The target is a peptidase C51 domain-containing protein from Lachnospiraceae.

Target sequence: MLRYYVFGRIPTGTGSQAIVQVALTQEGNGGDTYWSWYGFAQREEWCACFVSWCADQCGYIEAGVIPKFSLCSAGMEWFESQGQFMDGSYVPATGDLVFFDWENDGSIDHVGIVESVVDGNIYTVEGNSGDKVARRSYPIGYGQIVGYGVPAY

Starting minibinder: QSHFDLDDMQLFLERLLRAAERQRKRSRRRGASREQQARDRAQVRRLRALLAAFQRLAIRARRQERARRRQ

Here is the predicted structure of the unmutated complex.
């Protein structure tokens, strides 16, 4: 199957459900498991550590499907380098990674896992959302979403 | 076995980039000179580029290792 190299969409299979299911089992947890697993000796901002931890539980880091990253900008750049980053006009699918710029300063501040898209709303599972793993929702095209990393499940 | 772990090197580079990002944000909040803020942005750009280059190399190395293990 040909991959899209700029703004195309890569088809996702049933493997995309695995990371979402792992993430949902973590709802309510604080960050200690995720930033310490990543290798930090003390608390750091841990949204990307959480995504990486979930991917690791599914074997997706070892398989090269999702990168191991603790910085949202590094994760976004990895997907860009693979031709697997879609801008904010893209309608995401289950298992895509969503990237945010909360401060509107050009810095990528946050990342989450897309759970589903229902009735024009994107549902996510996010680490470090209110200092916990939490489910959130956003309308499609939400202005603080920079775009999506689309793993090749 | 390698003299370094790819995961350890990535963690090290991410720590450097985290520190550079914190410095950039602090300089903006303090109202540091335009020149200082430009230097801080440039350092962030350089470290992002370095980390991206390392990640590409690490991906290739891990793919080669996975292929070898499947034999």
């Amino acid at each position: 199957m040909l991959r899209y190299y700029v703004f195309g969409r890569i088809p996702t299979g049933t493997g995309s459900q695995a990371i979402v299911q792992v993430a949902l089992t973590q709802e309510g947890n604080g960050g200690d498991t995720y930033w310490s697993w990543y290798g930090f000796a003390q608390r750091e901002e841990w949204c990307a550590c959480f995504v990486s931890w979930c991917a690791d539980q599914c074997g997706y880091i070892e398989a090269g499907v999702i990168p191991k990253f603790s910085l949202c900008s590094a994760g976004m750049e990895w997907f860009e380098s693979q031709g697997q980053f879609m801008d904010g006009s893209y309608v995401p699918a289950t298992g895509d990674l969503v990237f945010f710029d909360w401060e509107n300063d050009g810095s990528i501040d946050h990342v989450g896992i897309v759970e589903s898209v229902v009735d024009g709303n994107i549902y996510t599972v996010e680490g470090n959302s209110g200092d916990k793993v939490a489910r959130r929702s956003y309308p499609i095209g939400y202005g603080q979403i920079v775009g999506y990393g689309v793993p090749a499940y | 076995q390698s003299h370094f772990d790819l995961d350890d090197m990535q963690l090290f580079l991410e720590r450097l980039l985290r520190a550079a990002e914190r410095q950039r944000k602090r300089s903006r909040r303090r109202g540091a000179s335009r020149e200082q803020q430009a230097r801080d942005r440039a350092q962030v750009r350089r470290l992002r580029a370095l980390l991206a280059a390392f990640q590409r190399l690490a991906i290739r190395a891990r793919r080669q290792e996975r292929a070898r293990r499947r034999q």

All structures and outcomes here are model predictions, so experiments might show different effects on binding.

## Variant 1: Glu14Asp and Arg56Ile

Glu14Asp in the binder's first helix, with Arg56Ile in its second, gives a better predicted binder than the starting design. The shorter Asp14 keeps hydrogen bonds to target Tyr38 and Ser70, though it gives up contact with Phe69 and a bond to the Ser70 backbone. Ile56 rests against target Ser81, where the arginine had no lasting partner, and binder Gln55 gains a hydrogen bond to the target's Lys68 backbone. Either mutation could be responsible, and both enter the incumbent, the best design so far.

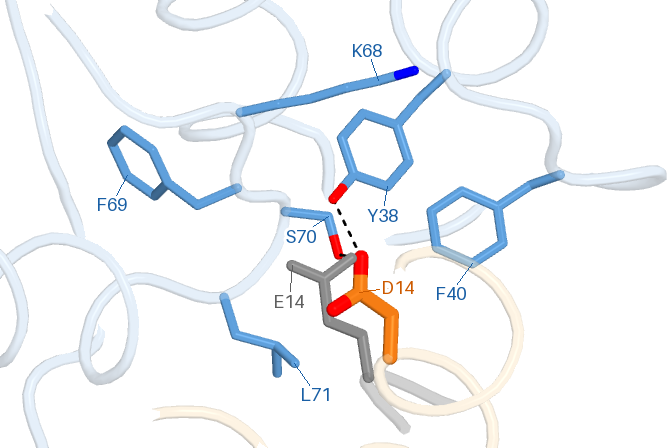
Glu14Asp beside target Tyr38, Phe69, Ser70 and Leu71, with the old side chain gray, the new one orange and target residues blue. Throughout, dashed lines are the polar contacts of just the one model drawn; a bond that most other predictions lack is treated as absent in the text.

## Variant 2: Asp14Thr and Glu21His

Combining Asp14Thr with Glu21His is far inferior by the score, and the binder can no longer be placed reliably on the target. Glu21 has no stable contact in the incumbent, so suspicion falls on position 14. Threonine lacks the carboxylate that accepts hydrogen bonds from target Tyr38 and Ser70, although this pair does not isolate that loss.

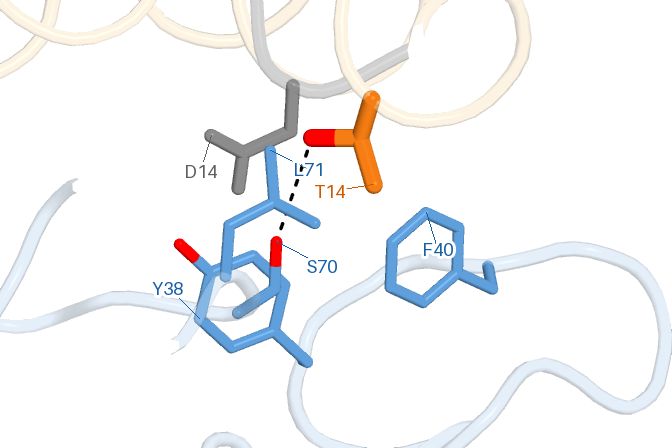
Asp14Thr with target Tyr38, Phe40, Ser70 and Leu71.

## Variant 3: Arg15Trp and Arg48Leu

Arg15Trp plus Arg48Leu yields a poorer predicted binder. On helix 1, Arg15 only grazes the target loop from Gly39 to Ala41, and tryptophan finds no lasting contact there. On helix 2, Leu48 trades a salt bridge with target Glu77 for packing against Ser73, Ala74 and Glu77. Binder Asp14, Arg18 and Ile56 also lose some packing. The cost cannot be assigned to either mutation, and neither is kept.

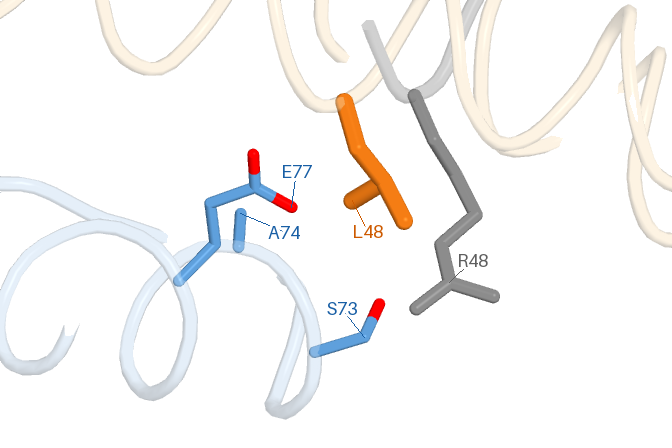
Arg48Leu next to target Ser73, Ala74 and Glu77.

## Variant 4: Leu11Phe and Arg24Ile

With Leu11Phe and Arg24Ile, both on helix 1, the design is a far poorer predicted binder and has no dependable bound arrangement. The incumbent's Leu11 lies against target Tyr38, Gly39 and Phe40, while its Arg24 has no regular partner. A rigid aromatic ring may be too bulky for the leucine's site, but Ile24 could also contribute.

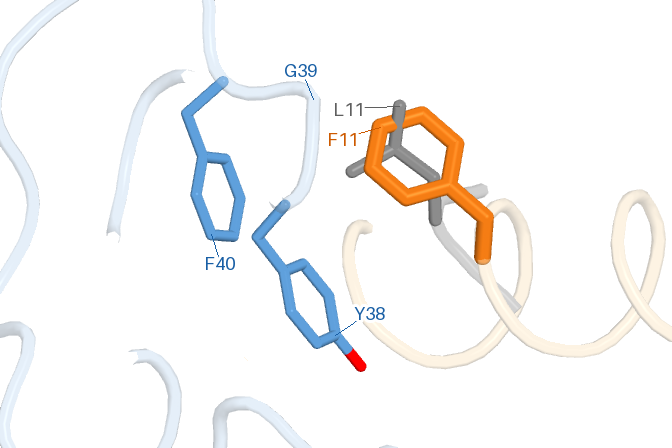
Leu11Phe with target Tyr38, Gly39 and Phe40.

## Variant 5: Glu21Lys and Gln55Asn

The pair Glu21Lys and Gln55Asn is inferior by the score. Lys21 merely brushes the target. Gln55 hydrogen bonds to the target's Lys68 backbone and leans on its Trp78, whereas Asn55 makes only glancing contacts. Binder Arg62, Arg63 and Arg69 lose interactions too. Asparagine offers the same amide on a side chain one carbon shorter, so insufficient reach is a plausible cause.

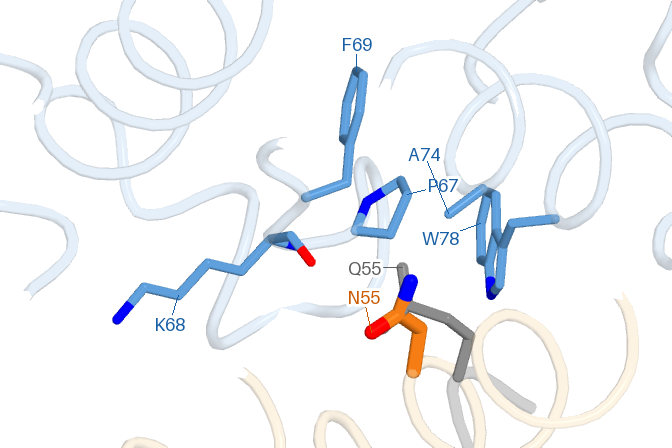
Gln55Asn among target Lys68, Phe69, Ala74 and Trp78.

## Variant 6: Ala52Val

On its own, Ala52Val makes a better predicted binder. The alanine on helix 2 hardly reaches target Glu77, but valine meets Ala74, Glu77 and Trp78 on the target helix. Binder Arg48 also gains packing, while Ile56 loses its contact with target Ser81. The added methyl groups probably fill spare room between the helices. Val52 joins the incumbent.

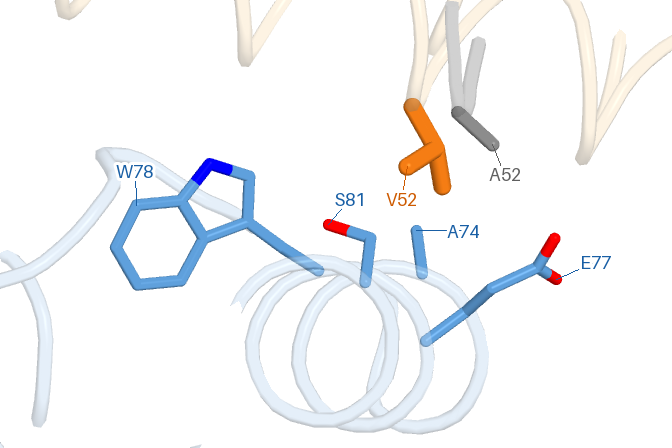
Ala52Val facing target Ala74, Glu77, Trp78 and Ser81.

## Variant 7: Arg48Leu

Arg48Leu, this time alone, is superior by the score and is carried forward. Leucine covers target Ser73, Ala74 and Glu77 as arginine did, without the Glu77 salt bridge, and neighboring binder Val52 sheds some contacts. A compact nonpolar side chain seems sufficient here. The result in variant 3 may therefore reflect Trp15, or Leu48 may help only once Val52 is present.

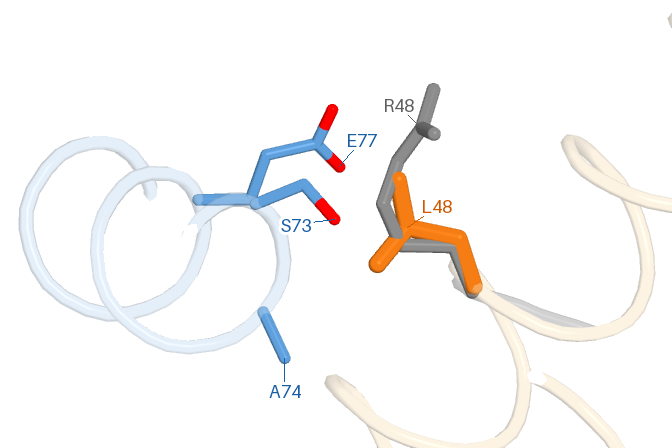
Arg48Leu against target Ser73, Ala74 and Glu77.

## Variant 8: Gln55Ile and Arg63His

Gln55Ile together with Arg63His produces a far poorer predicted binder, with no trustworthy placement. Both original helix 2 residues hydrogen bond to the target backbone, Gln55 at Lys68 and Arg63 at Gly64. Isoleucine's side chain cannot form such a bond and histidine has less reach than arginine, so either change might be to blame.

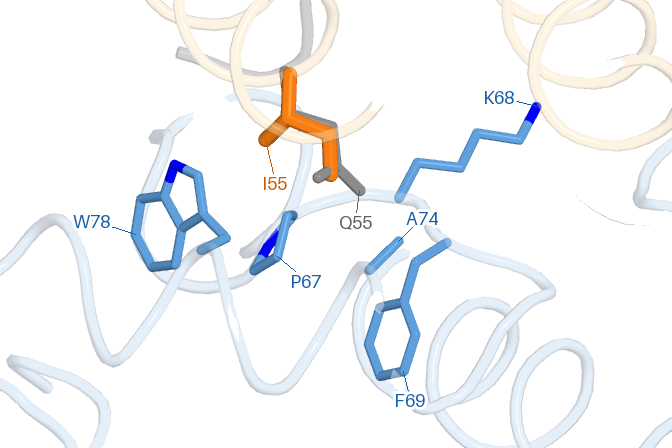
Gln55Ile overlaid on the earlier design's pose, near target Lys68, Phe69, Ala74 and Trp78.

## Variant 9: Arg62Ile

The single mutation Arg62Ile is inferior by the score. Late in helix 2, Arg62 lies along target Ile61 and Glu62, and isoleucine retains only the Glu62 contact. Arginine's length probably helps, and its charge may suit the nearby glutamate even without a salt bridge.

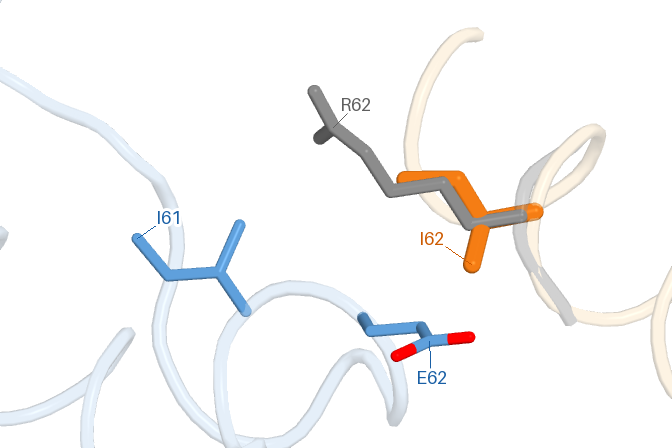
Arg62Ile beside target Ile61 and Glu62.

## Variant 10: Leu17Val and Arg18Ile

Leu17Val and Arg18Ile on helix 1 give a better predicted binder, which becomes the incumbent. Val17 still touches target Leu71. Ile18 keeps arginine's packing against target Phe40 and Leu71 but abandons the Glu44 salt bridge and hydrogen bonds to Glu45 and Ser70. Meanwhile, binder Gln55 switches its backbone partner from target Lys68 to Ala74.

Polar contacts must repay the cost of shedding water, so a nonpolar residue may suit this hydrophobic patch better. That is an inference, and neither mutation can take sole credit.

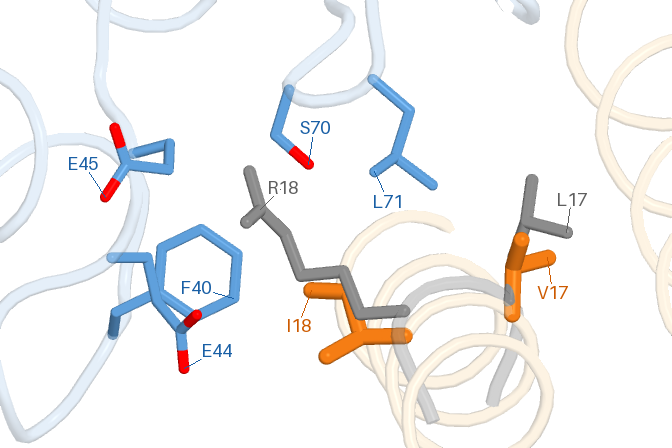
Arg18Ile and Leu17Val with target Phe40, Glu44, Glu45, Ser70 and Leu71.

## Variant 11: Leu51Val

Leu51Val is about level by the score, so the incumbent keeps leucine. This helix 2 position exchanges contact with target Ala74 for Leu71. Binder Asp14 also regains packing, while binder Gln10 and Gln55 lose hydrogen bonds. The gains and losses may simply cancel.

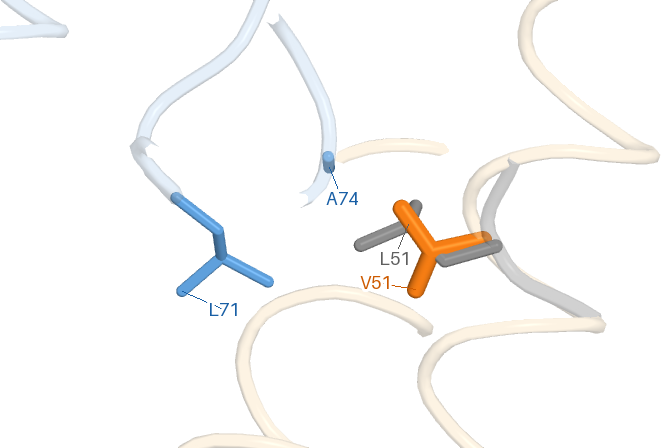
Leu51Val with target Leu71 and Ala74.

## Variant 12: Arg22Lys and Arg62Glu

A poorer predicted binder results from Arg22Lys with Arg62Glu. Lys22 preserves the salt bridge to target Glu44. The binder's new Glu62, however, loses target Ile61 and only skims the target's own Glu62, and binder Asp7 loses its salt bridge to target Lys68. Lost packing and charge repulsion at position 62 would agree with variant 9, though Lys22 is not cleared.

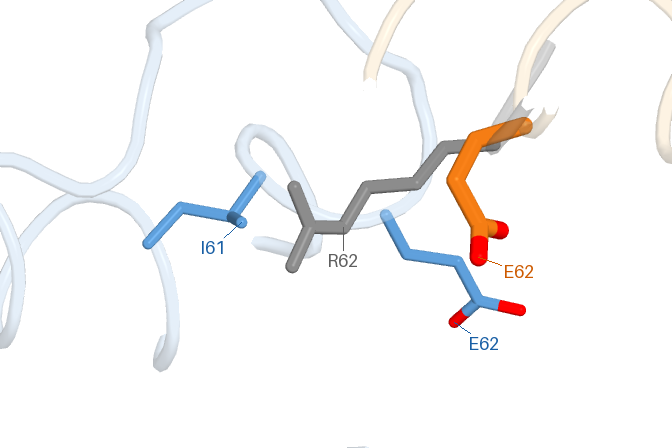
Binder Arg62Glu near target Ile61 and Glu62.

## Variant 13: Gln55Ile

Gln55Ile by itself is far inferior by the score, and no reliable complex emerges. The incumbent's Gln55 both touches target Ala74 and hydrogen bonds to its backbone. This variant isolates the damage to position 55, where a branched hydrocarbon probably fits badly against backbone groups that need a polar partner.

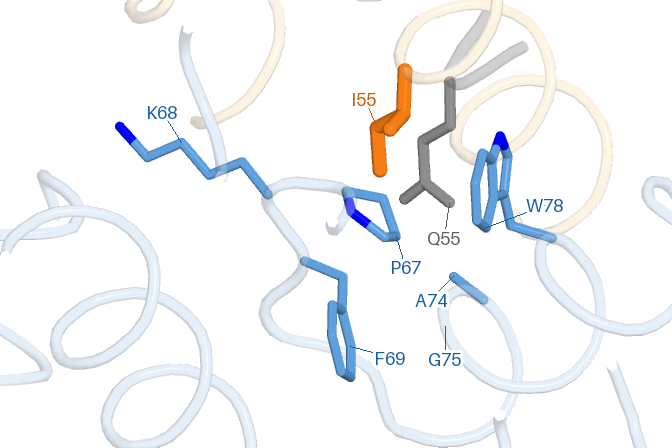
Gln55Ile superimposed on the earlier design's pose, with target Lys68, Ala74, Gly75 and Trp78.

## Variant 14: Val17Ile

Val17Ile makes a poorer predicted binder. Both side chains contact target Leu71, binder Asp14 and Ile18 gain some packing, and Gln55's hydrogen bond moves from target Ala74 back to Lys68. These contacts do not clearly explain the decline.

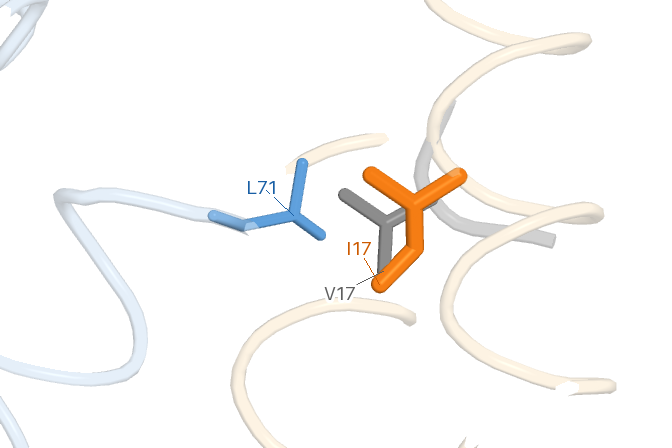
Val17Ile beside target Leu71.

## Variant 15: Ala42Arg and Gln55Ile

Pairing Ala42Arg with Gln55Ile is far inferior by the score, again leaving the binding arrangement uncertain. Ala42, on helix 2, has no persistent target contact in the incumbent. Replacing Gln55, with its bond to target Ala74, is already enough for such a drop, and Arg42 offers no rescue.

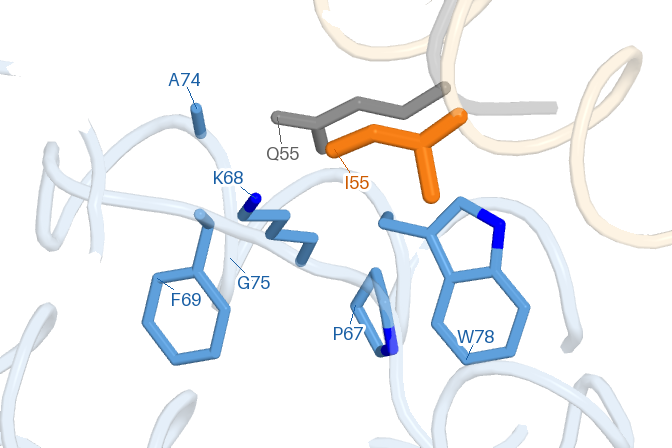
Gln55Ile placed on the earlier design's pose, among target Pro67, Lys68, Phe69, Ala74 and Trp78.

## Variant 16: Gln10Glu and Ile56His

Gln10Glu and Ile56His give a far poorer predicted binder. On helix 1, Gln10 hydrogen bonds to target Tyr38 and the Lys68 backbone, while Glu10 scarcely reaches Lys68. His56 replaces packing at target Ser81 with a hydrogen bond and meets Trp78 and Gln82, but binder Ile59 and Arg62 lose some packing. Glutamate's inability to donate a hydrogen bond may matter, yet variant 11 loses the same bonds harmlessly. The new charge or the bulkier histidine could therefore be involved.

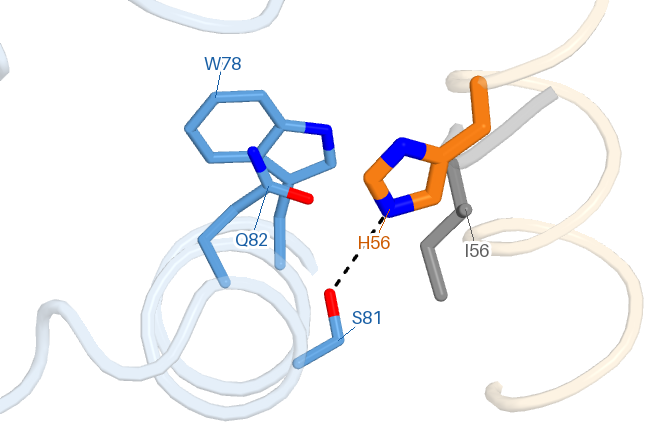
Ile56His with target Trp78, Ser81 and Gln82.

## The final design

The best design is variant 10, a far better predicted binder than the start, with a confidently modelled interface. It carries Glu14Asp, Leu17Val, Arg18Ile, Arg48Leu, Ala52Val and Arg56Ile.

Final sequence: QSHFDLDDMQLFLDRLVIAAERQRKRSRRRGASREQQARDRAQVRRLLALLVAFQILAIRARRQERARRRQ

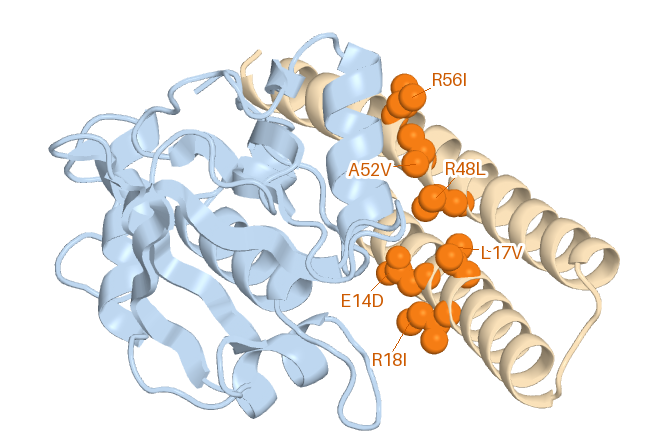
The final complex, with the target pale blue, the binder pale orange and side chains that differ from the start as orange spheres.

## What this target wants

On binder helix 1, the predictions favor modest aliphatic residues, Leu11, Val17 and Ile18, over the target patch formed by Tyr38, Phe40 and Leu71. Beside them, they favor a short carboxylate at position 14 bonding to target Tyr38 and Ser70, with a neutral amide retained at position 10.

On helix 2, they favor nonpolar Leu48 and Val52 against the target helix around Ala74 and Glu77. Binder Ile56 and Ile59 extend that surface, and position 51 accepts leucine or valine. The clearest requirement is glutamine at 55, whose amide reaches the target backbone, and arginine is preferred at 62. Binder Asp7, Arg22 and Arg69 form salt bridges to target Lys68, Glu44 and Glu62, respectively, though their value is not tested separately.

The predictions argue against isoleucine at binder positions 17, 62 and especially 55. Glu10, Phe11, Thr14, Trp15, Asn55, His56 and Glu62 in the binder are also suspect, with less certainty because each appears only alongside another mutation.